The target was LYR motif-containing protein 4 from Mesangiospermae.

Target sequence: MASTPSKSQILSLFRSLLRTARDFSDYNIREYTKRRTIDGFRHNRHVSDPSSIAAAYSDAESQLQIARRQVIVYSLYVPKLKSVMEIKHA

Starting binder sequence: SEEEKEELRESLVRALRRFASALERLARKVRRKGKRSDEDEELLADLESVANMAKIYAEIIKRLPNSQIEKAISIYKDFLSFHKEFVERAAKA

Computed backbone of the complex, before any changes:
């Protein structure tokens, strides 16, 4: 099982995903991202095959990097867009 | 060419807006249910949030210069990958 992640690695990844979810400025995106992270972690706990666990871990690592990029993009652009949209409603 | 980059950028914008519209249609279907569970209420909130985020990302991509078309493509792909469950639901709708 040389490629299978350790429990420490899995927990560290889970924490990183939850931290990244909290970095979204939108409440509903934070809650959605947290639920998705928790549900994905629970779902993969059914997986006992070492190669399947390694694949799920690798997929989650990719999703972490995607989420981090989305947080950056969202933070750079959303305040400007929301201000314009709110003016239309005000 | 600049023309090809602009056409691609606009196609990404349209795809995100269509995705948002599909999610809004799903949200209306869930809202029309006579009895909604806590899971239904969470789904409604999620559908509305992801649809709104898709519209925001469409605006981000629309405002990017053509010289950053690879960034626009990356943003688009990351968004769809991040929300792949909803992409699948929208395709079935």
């Amino acid at each position: 099982m040389a490629s299978t992640p350790s429990k420490s690695q899995i927990l560290s990844l889970f924490r990183s995903l939850l931290r990244t979810a909290r970095d979204f400025s939108d409440y509903n995106i934070r809650e959605y991202t947290k639920r998705r992270t928790i549900d994905g972690f629970r779902h993969n706990r059914h997986v006992s095959d070492p190669s399947s666990i390694a694949a799920a871990y690798s997929d989650a690592e990719s999703q972490l990097q995607i989420a981090r990029r989305q947080v950056i993009v969202y933070s750079l652009y959303v305040p400007k867009l929301k201000s314009v949209m709110e003016i239309k409603h005000a | 060419s600049e023309e090809e980059k602009e056409e691609l950028r606009e196609s990404l914008v349209r795809a995100l807006r269509r995705f948002a519209s599909a999610l809004e249609r799903l949200a209306r279907k869930v809202r029309r249910k006579g009895k909604r569970s806590d899971e239904d209420e969470e789904l409604l909130a999620d559908l509305e949030s992801v649809a709104n985020m898709a519209k925001i990302y469409a605006e981000i991509i629309k405002r990017l210069p053509n010289s950053q078309i690879e960034k626009a493509i990356s943003i688009y792909k990351d968004f769809l990958s991040f929300h792949k469950e909803f992409v699948e639901r929208a395709a079935k709708a």

All structures were computed, and the effect of each mutation was inferred from a prediction rather than measured.

## Candidate 1: position 86

The first candidate changed phenylalanine 86 to histidine in the binder's third helix, where the phenyl ring lay against target Tyr32. The modelled interface deteriorated. Histidine touched target Tyr32 and Arg36, but its smaller, more polar ring may have covered the tyrosine less well.

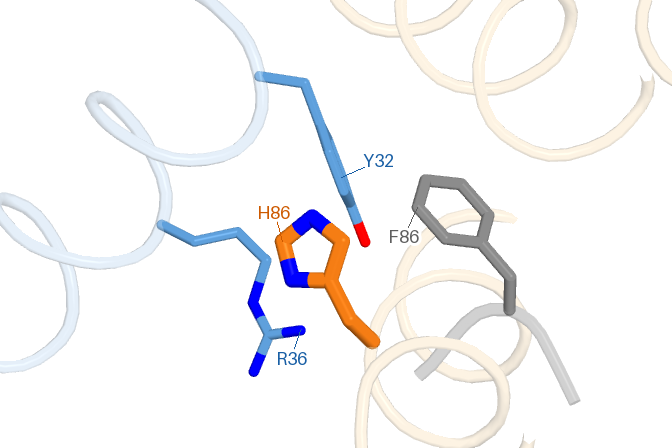
Phenylalanine 86 (gray, old binder overlaid on the new pose) to histidine (orange), with target Tyr32 and Arg36 (blue). The close-ups each come from a single predicted structure, whose polar contacts are dashed; only those that persist from model to model count as bonds in the text.

## Candidate 2: position 82

Binder Phe82, also in the third helix, nestled among target Phe24, Arg36, Ile66, Ala67 and Gln70, with a backbone hydrogen bond to Arg36. Mutating phenylalanine 82 to aspartate made predicted binding far weaker. No reliable pose emerged, probably because a short, charged group could not fill this largely nonpolar pocket.

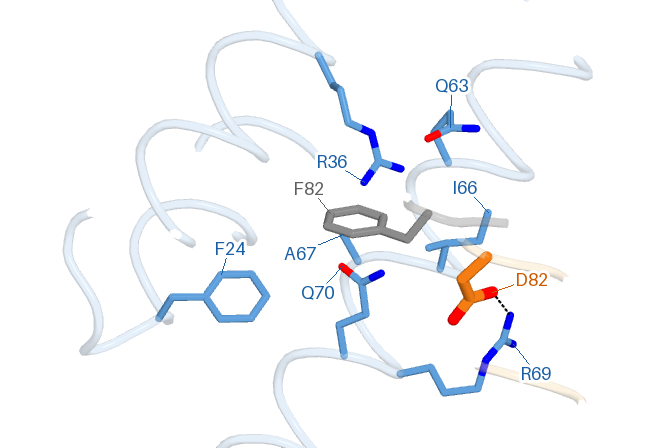
Phenylalanine 82 to aspartate, with target Phe24, Arg36, Ile66 and neighbours.

## Candidate 3: position 83

The next mutation, histidine 83 to asparagine, replaced a binder residue that only grazed target Tyr32 and Arg36. The modelled interface improved. Asparagine rested against Tyr32 and hydrogen-bonded to it, suggesting that the compact amide fitted better than the ring. Binder Phe82 also gained contact with Tyr32, while losing target Phe24. This candidate became the best design so far.

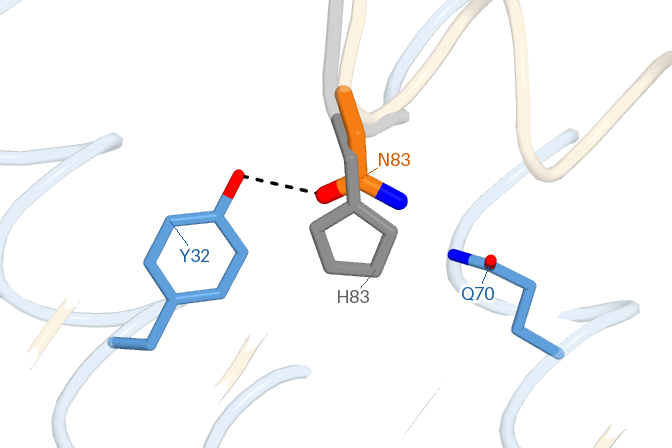
Histidine 83 to asparagine, with target Tyr32 and Gln70.

## Candidate 4: position 53

In the binder's second helix, Met53 leaned on target Ile29. Changing methionine 53 to glutamine left the design far less likely to bind, by the model. The pose became uncertain, perhaps because a polar amide was a poor partner for isoleucine's hydrocarbon side chain.

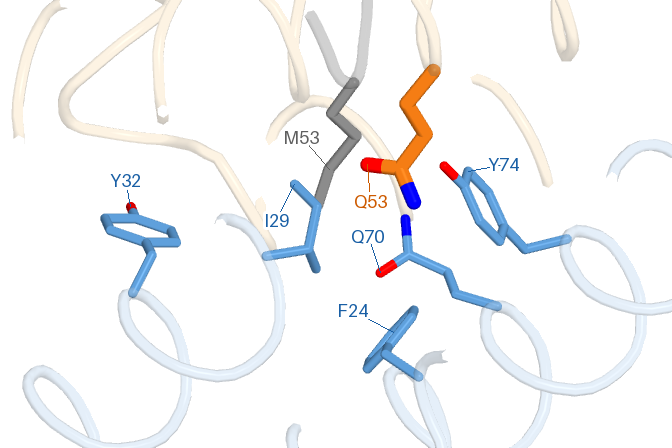
Methionine 53 to glutamine, with target Ile29, Tyr32, Tyr74 and neighbours.

## Candidate 5: position 82

Binder Phe82 now touched target Tyr32, Thr33, Arg36, Ile66, Ala67 and Gln70. With phenylalanine 82 changed to tyrosine, predicted affinity was much lower. The ring kept its backbone hydrogen bond and its neighbours, except Thr33. The pocket may have lacked room or a polar partner for the added hydroxyl.

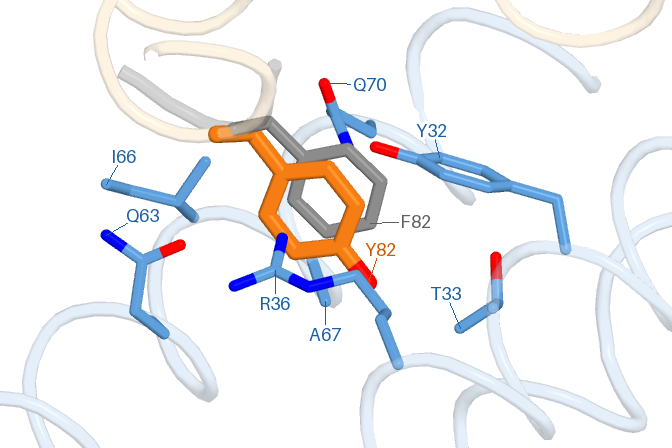
Phenylalanine 82 to tyrosine, with target Tyr32, Thr33, Arg36 and neighbours.

## Candidate 6: position 82

The same pocket residue was mutated from phenylalanine 82 to asparagine. The modelled interface deteriorated sharply, and the binder could not be placed with confidence. Since asparagine is neutral, charge alone was unlikely to explain the aspartate result; both lacked the ring's nonpolar bulk.

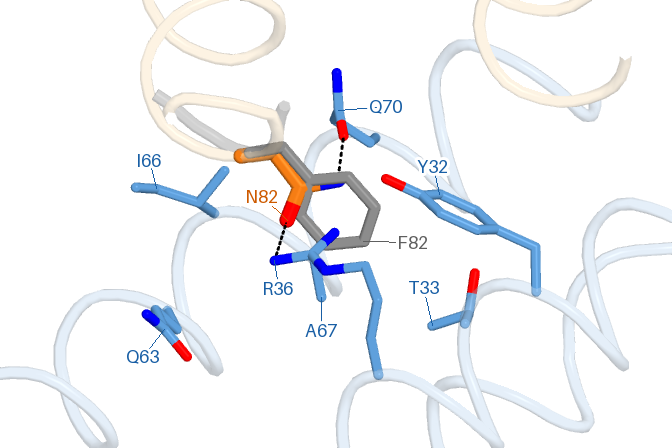
Phenylalanine 82 to asparagine, with target Tyr32, Arg36, Ile66 and neighbours.

## Candidate 7: position 45

Alanine 45 to aspartate altered a second-helix residue that just brushed target Arg35. Predicted binding was far weaker. Aspartate formed no lasting contact with the target, despite the nearby positive charge. It may have repelled binder Glu42 and Asp46, although the contacts did not establish a cause.

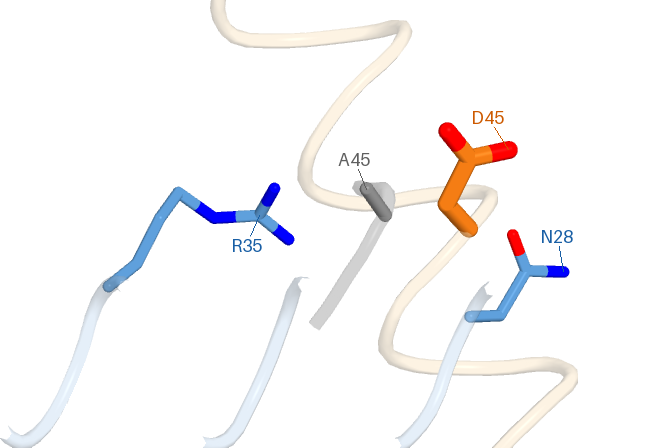
Alanine 45 to aspartate, with target Asn28 and Arg35.

## Candidate 8: position 81

Ser81, in the binder's third helix, hydrogen-bonded to target Gln63. Mutating serine 81 to isoleucine lowered predicted affinity. Isoleucine touched target Ile66 and made a backbone hydrogen bond with Gln63, but these apparently did not compensate for the missing hydroxyl.

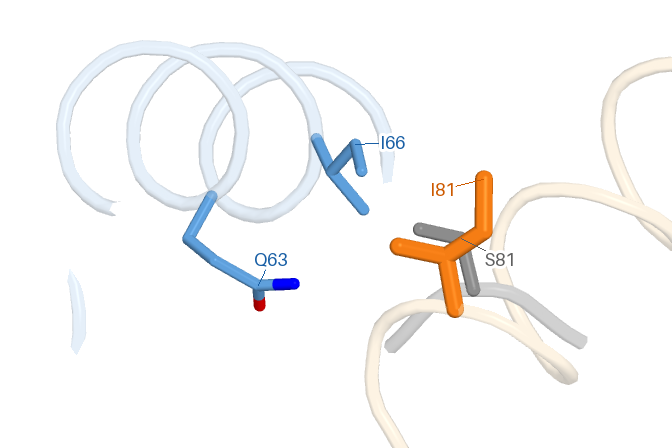
Serine 81 to isoleucine, with target Gln63 and Ile66.

## Candidate 9: position 79

Phenylalanine 79 to leucine replaced a third-helix ring that made only glancing contact with target Gln70. The modelled interface deteriorated. Leucine's contact was equally faint, but binder Tyr57 lost target Tyr74 and binder Phe82 lost target Tyr32. The ring may therefore have helped position other interface residues.

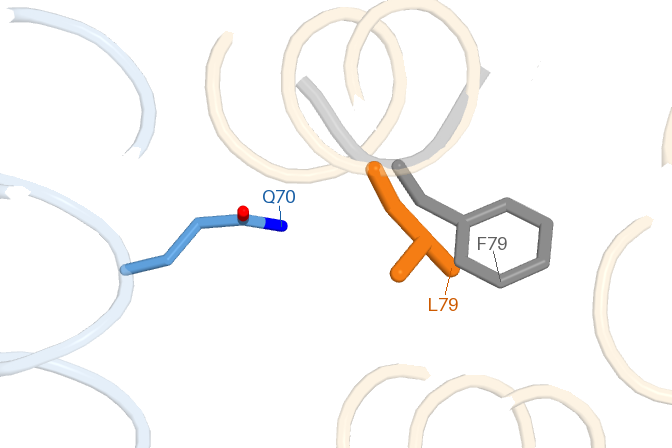
Phenylalanine 79 to leucine, with target Gln70.

## Candidate 10: position 71

Binder Lys71, earlier in the third helix, had no persistent target contact. Changing lysine 71 to tryptophan made the design less likely to bind, by the model. Tryptophan reached target Val73, so the contacts left the decline unexplained.

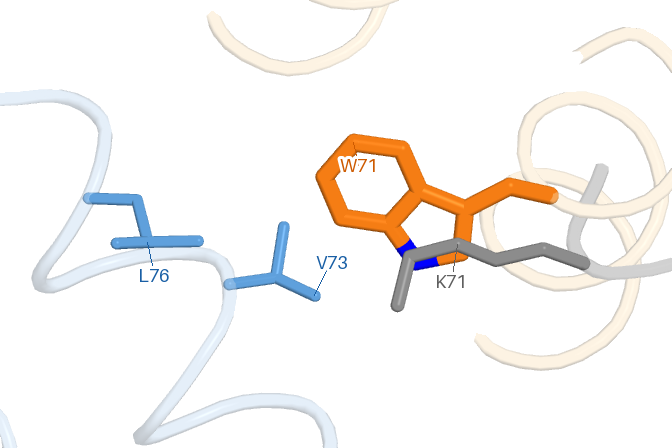
Lysine 71 to tryptophan, with target Val73 and Leu76.

## Candidate 11: position 53

Methionine 53 to asparagine again altered the binder's contact with target Ile29. Predicted binding was weaker, though the drop was smaller than with glutamine. Asparagine still touched Ile29; elsewhere, binder Lys84 gained a salt bridge to target Asp59, and binder Tyr57 lost a hydrogen bond to target Gln70. Both amides pointed to a preference for a nonpolar side chain here.

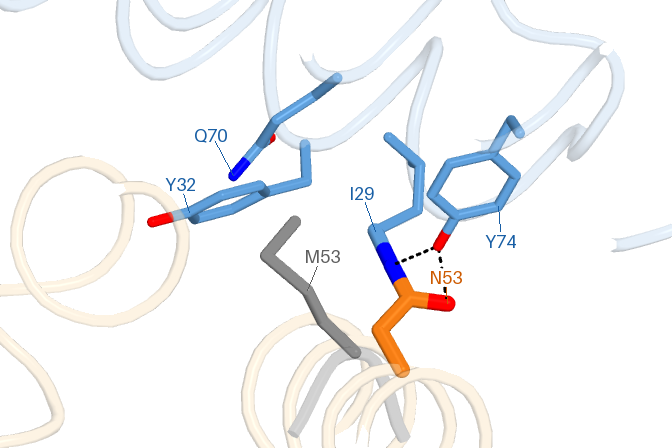
Methionine 53 to asparagine, with target Ile29, Tyr32, Gln70 and Tyr74.

## Candidate 12: position 82

Phenylalanine 82 to leucine placed a branched side chain in the pocket lined by target Tyr32, Arg36 and Ile66. Predicted affinity fell steeply, and no dependable pose was found. Hydrophobicity alone seemed insufficient: the pocket apparently required the size and flat shape of a phenyl ring.

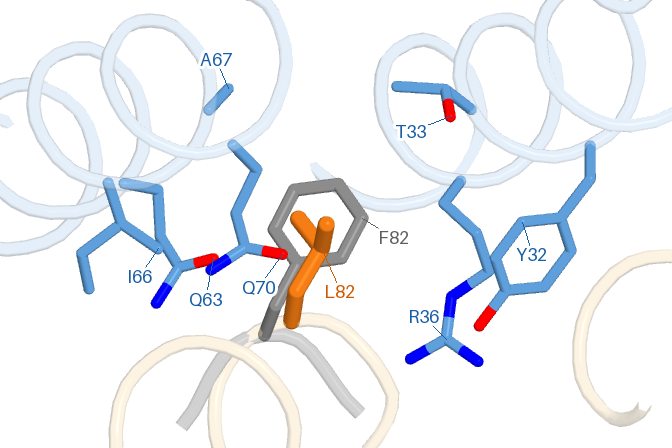
Phenylalanine 82 to leucine, with target Tyr32, Arg36, Ile66 and neighbours.

## Candidate 13: position 42

Glu42, in the binder's second helix, lay against target Arg35 and near the similarly charged target Asp39. After mutation of glutamate 42 to tryptophan, the modelled interface deteriorated. Tryptophan still contacted Arg35, and binder Met53 gained target Tyr32. Attraction to the arginine may have mattered more than repulsion from the aspartate.

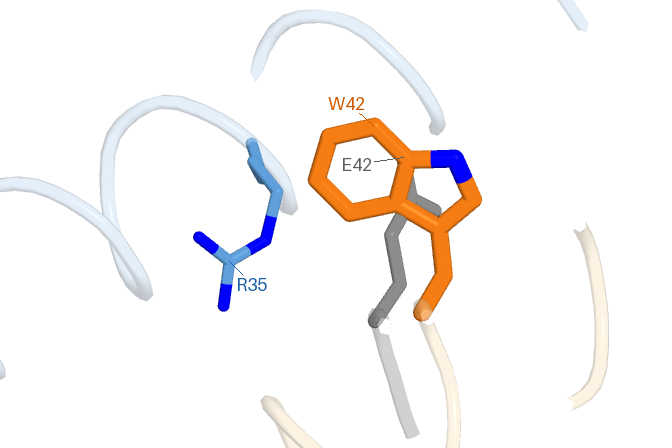
Glutamate 42 to tryptophan, with target Arg35.

## Candidate 14: position 76

Tyrosine 76 to phenylalanine removed a hydroxyl from a third-helix residue with no consistent target contact. Predicted binding was weaker. Phenylalanine also stayed clear of the target, so the interface contacts offered no explanation.

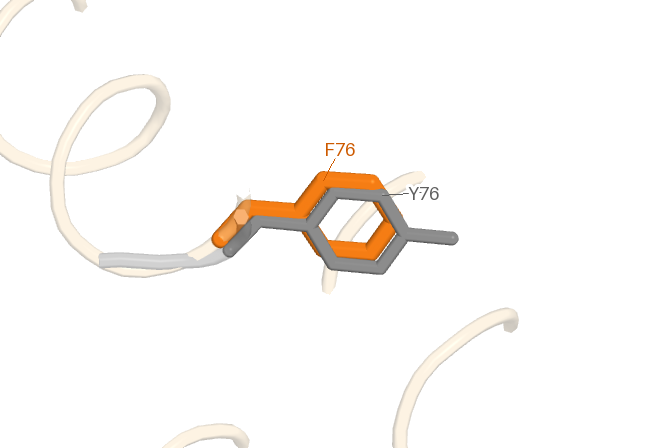
Tyrosine 76 to phenylalanine, with no target residue near enough to draw.

## Candidate 15: position 60

Late in the binder's second helix, Ile60 rested on target Tyr77. Changing isoleucine 60 to leucine gave lower predicted affinity. Leucine only skimmed target Val73 and Tyr77, and binder Tyr57 lost target Tyr74. With size unchanged, the different branching probably loosened the fit.

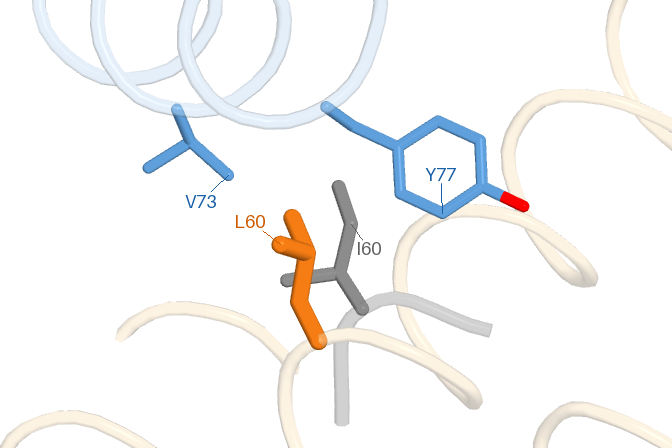
Isoleucine 60 to leucine, with target Val73 and Tyr77.

## Candidate 16: position 49

Serine 49 to threonine added a methyl group to a second-helix residue touching target Tyr32. Predicted binding was stronger. Threonine contacted target Asn28 and Ile29 as well as Tyr32, suggesting that the methyl filled a small gap. The mutation joined Asn83 in the best design so far.

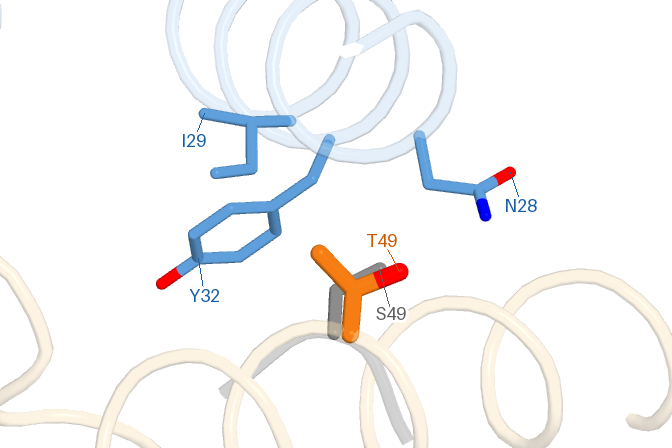
Serine 49 to threonine, with target Asn28, Ile29 and Tyr32.

## Candidate 17: position 50

The neighbouring binder residue, Val50, also lay against target Tyr32. Mutating valine 50 to alanine left predicted affinity essentially unchanged. Alanine scarcely reached Tyr32, but binder Met53 gained contact with it, perhaps compensating. Valine was retained.

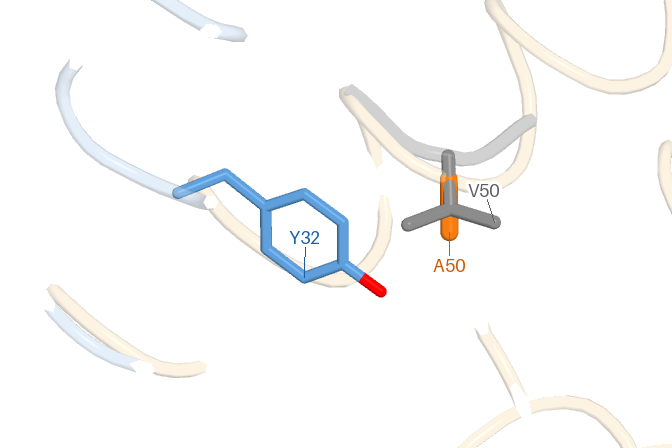
Valine 50 to alanine, with target Tyr32.

## Candidate 18: position 57

Tyr57, in the binder's second helix, touched target Gln70, Val73 and Tyr74 and hydrogen-bonded to Gln70. With tyrosine 57 changed to threonine, the modelled interface improved. Threonine only grazed Tyr74, and binder Asn83 lost its packing against target Tyr32 while keeping the hydrogen bond. However, binder Met53 gained contact with both tyrosines and a backbone hydrogen bond to Tyr74. Removing the bulky ring may have let this helix settle closer. The mutation was kept.

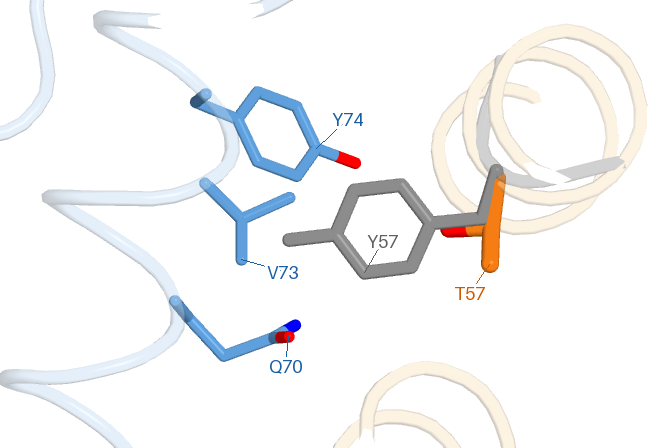
Tyrosine 57 to threonine, with target Gln70, Val73 and Tyr74.

## The resulting design

The best design overall combined histidine 83 to asparagine, serine 49 to threonine and tyrosine 57 to threonine. Its interface was confidently modelled, and its predicted binding was far stronger than at the start.

Final binder sequence: SEEEKEELRESLVRALRRFASALERLARKVRRKGKRSDEDEELLADLETVANMAKITAEIIKRLPNSQIEKAISIYKDFLSFNKEFVERAAKA

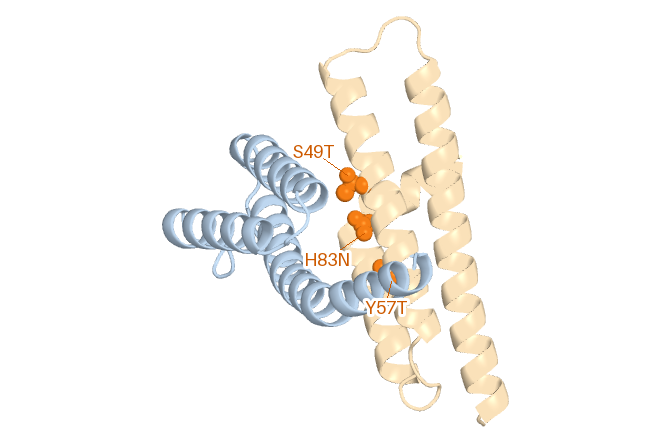
The final complex, with the target pale blue, the binder pale orange and the mutated side chains as orange spheres.

## What the predictions favored

The predictions favored a two-helix face anchored by binder Phe82, whose pocket accepted none of the smaller, polar or hydroxylated replacements tried. Nonpolar binder residues were also preferred at Met53, against target Ile29, Tyr32 and Tyr74; at Ile60, against target Tyr77; and at Phe86, against target Tyr32. Compact polar side chains suited binder positions 49, 57 and 83, with Thr49 and Asn83 both engaging Tyr32.

Around this core, the model favored binder Ser81 bonding to target Gln63 and binder Glu42 beside target Arg35. Binder Asp46, Asp78 and Lys84 formed salt bridges with target Arg35, Arg69 and Asp59, respectively, although these positions were never varied.

The predictions argued against amides at binder position 53, aspartate at 45, tryptophan at 42 or 71, and even conservative changes to Tyr76 and Phe79. Close fit at the central positions appeared to matter more than simply adding contacts.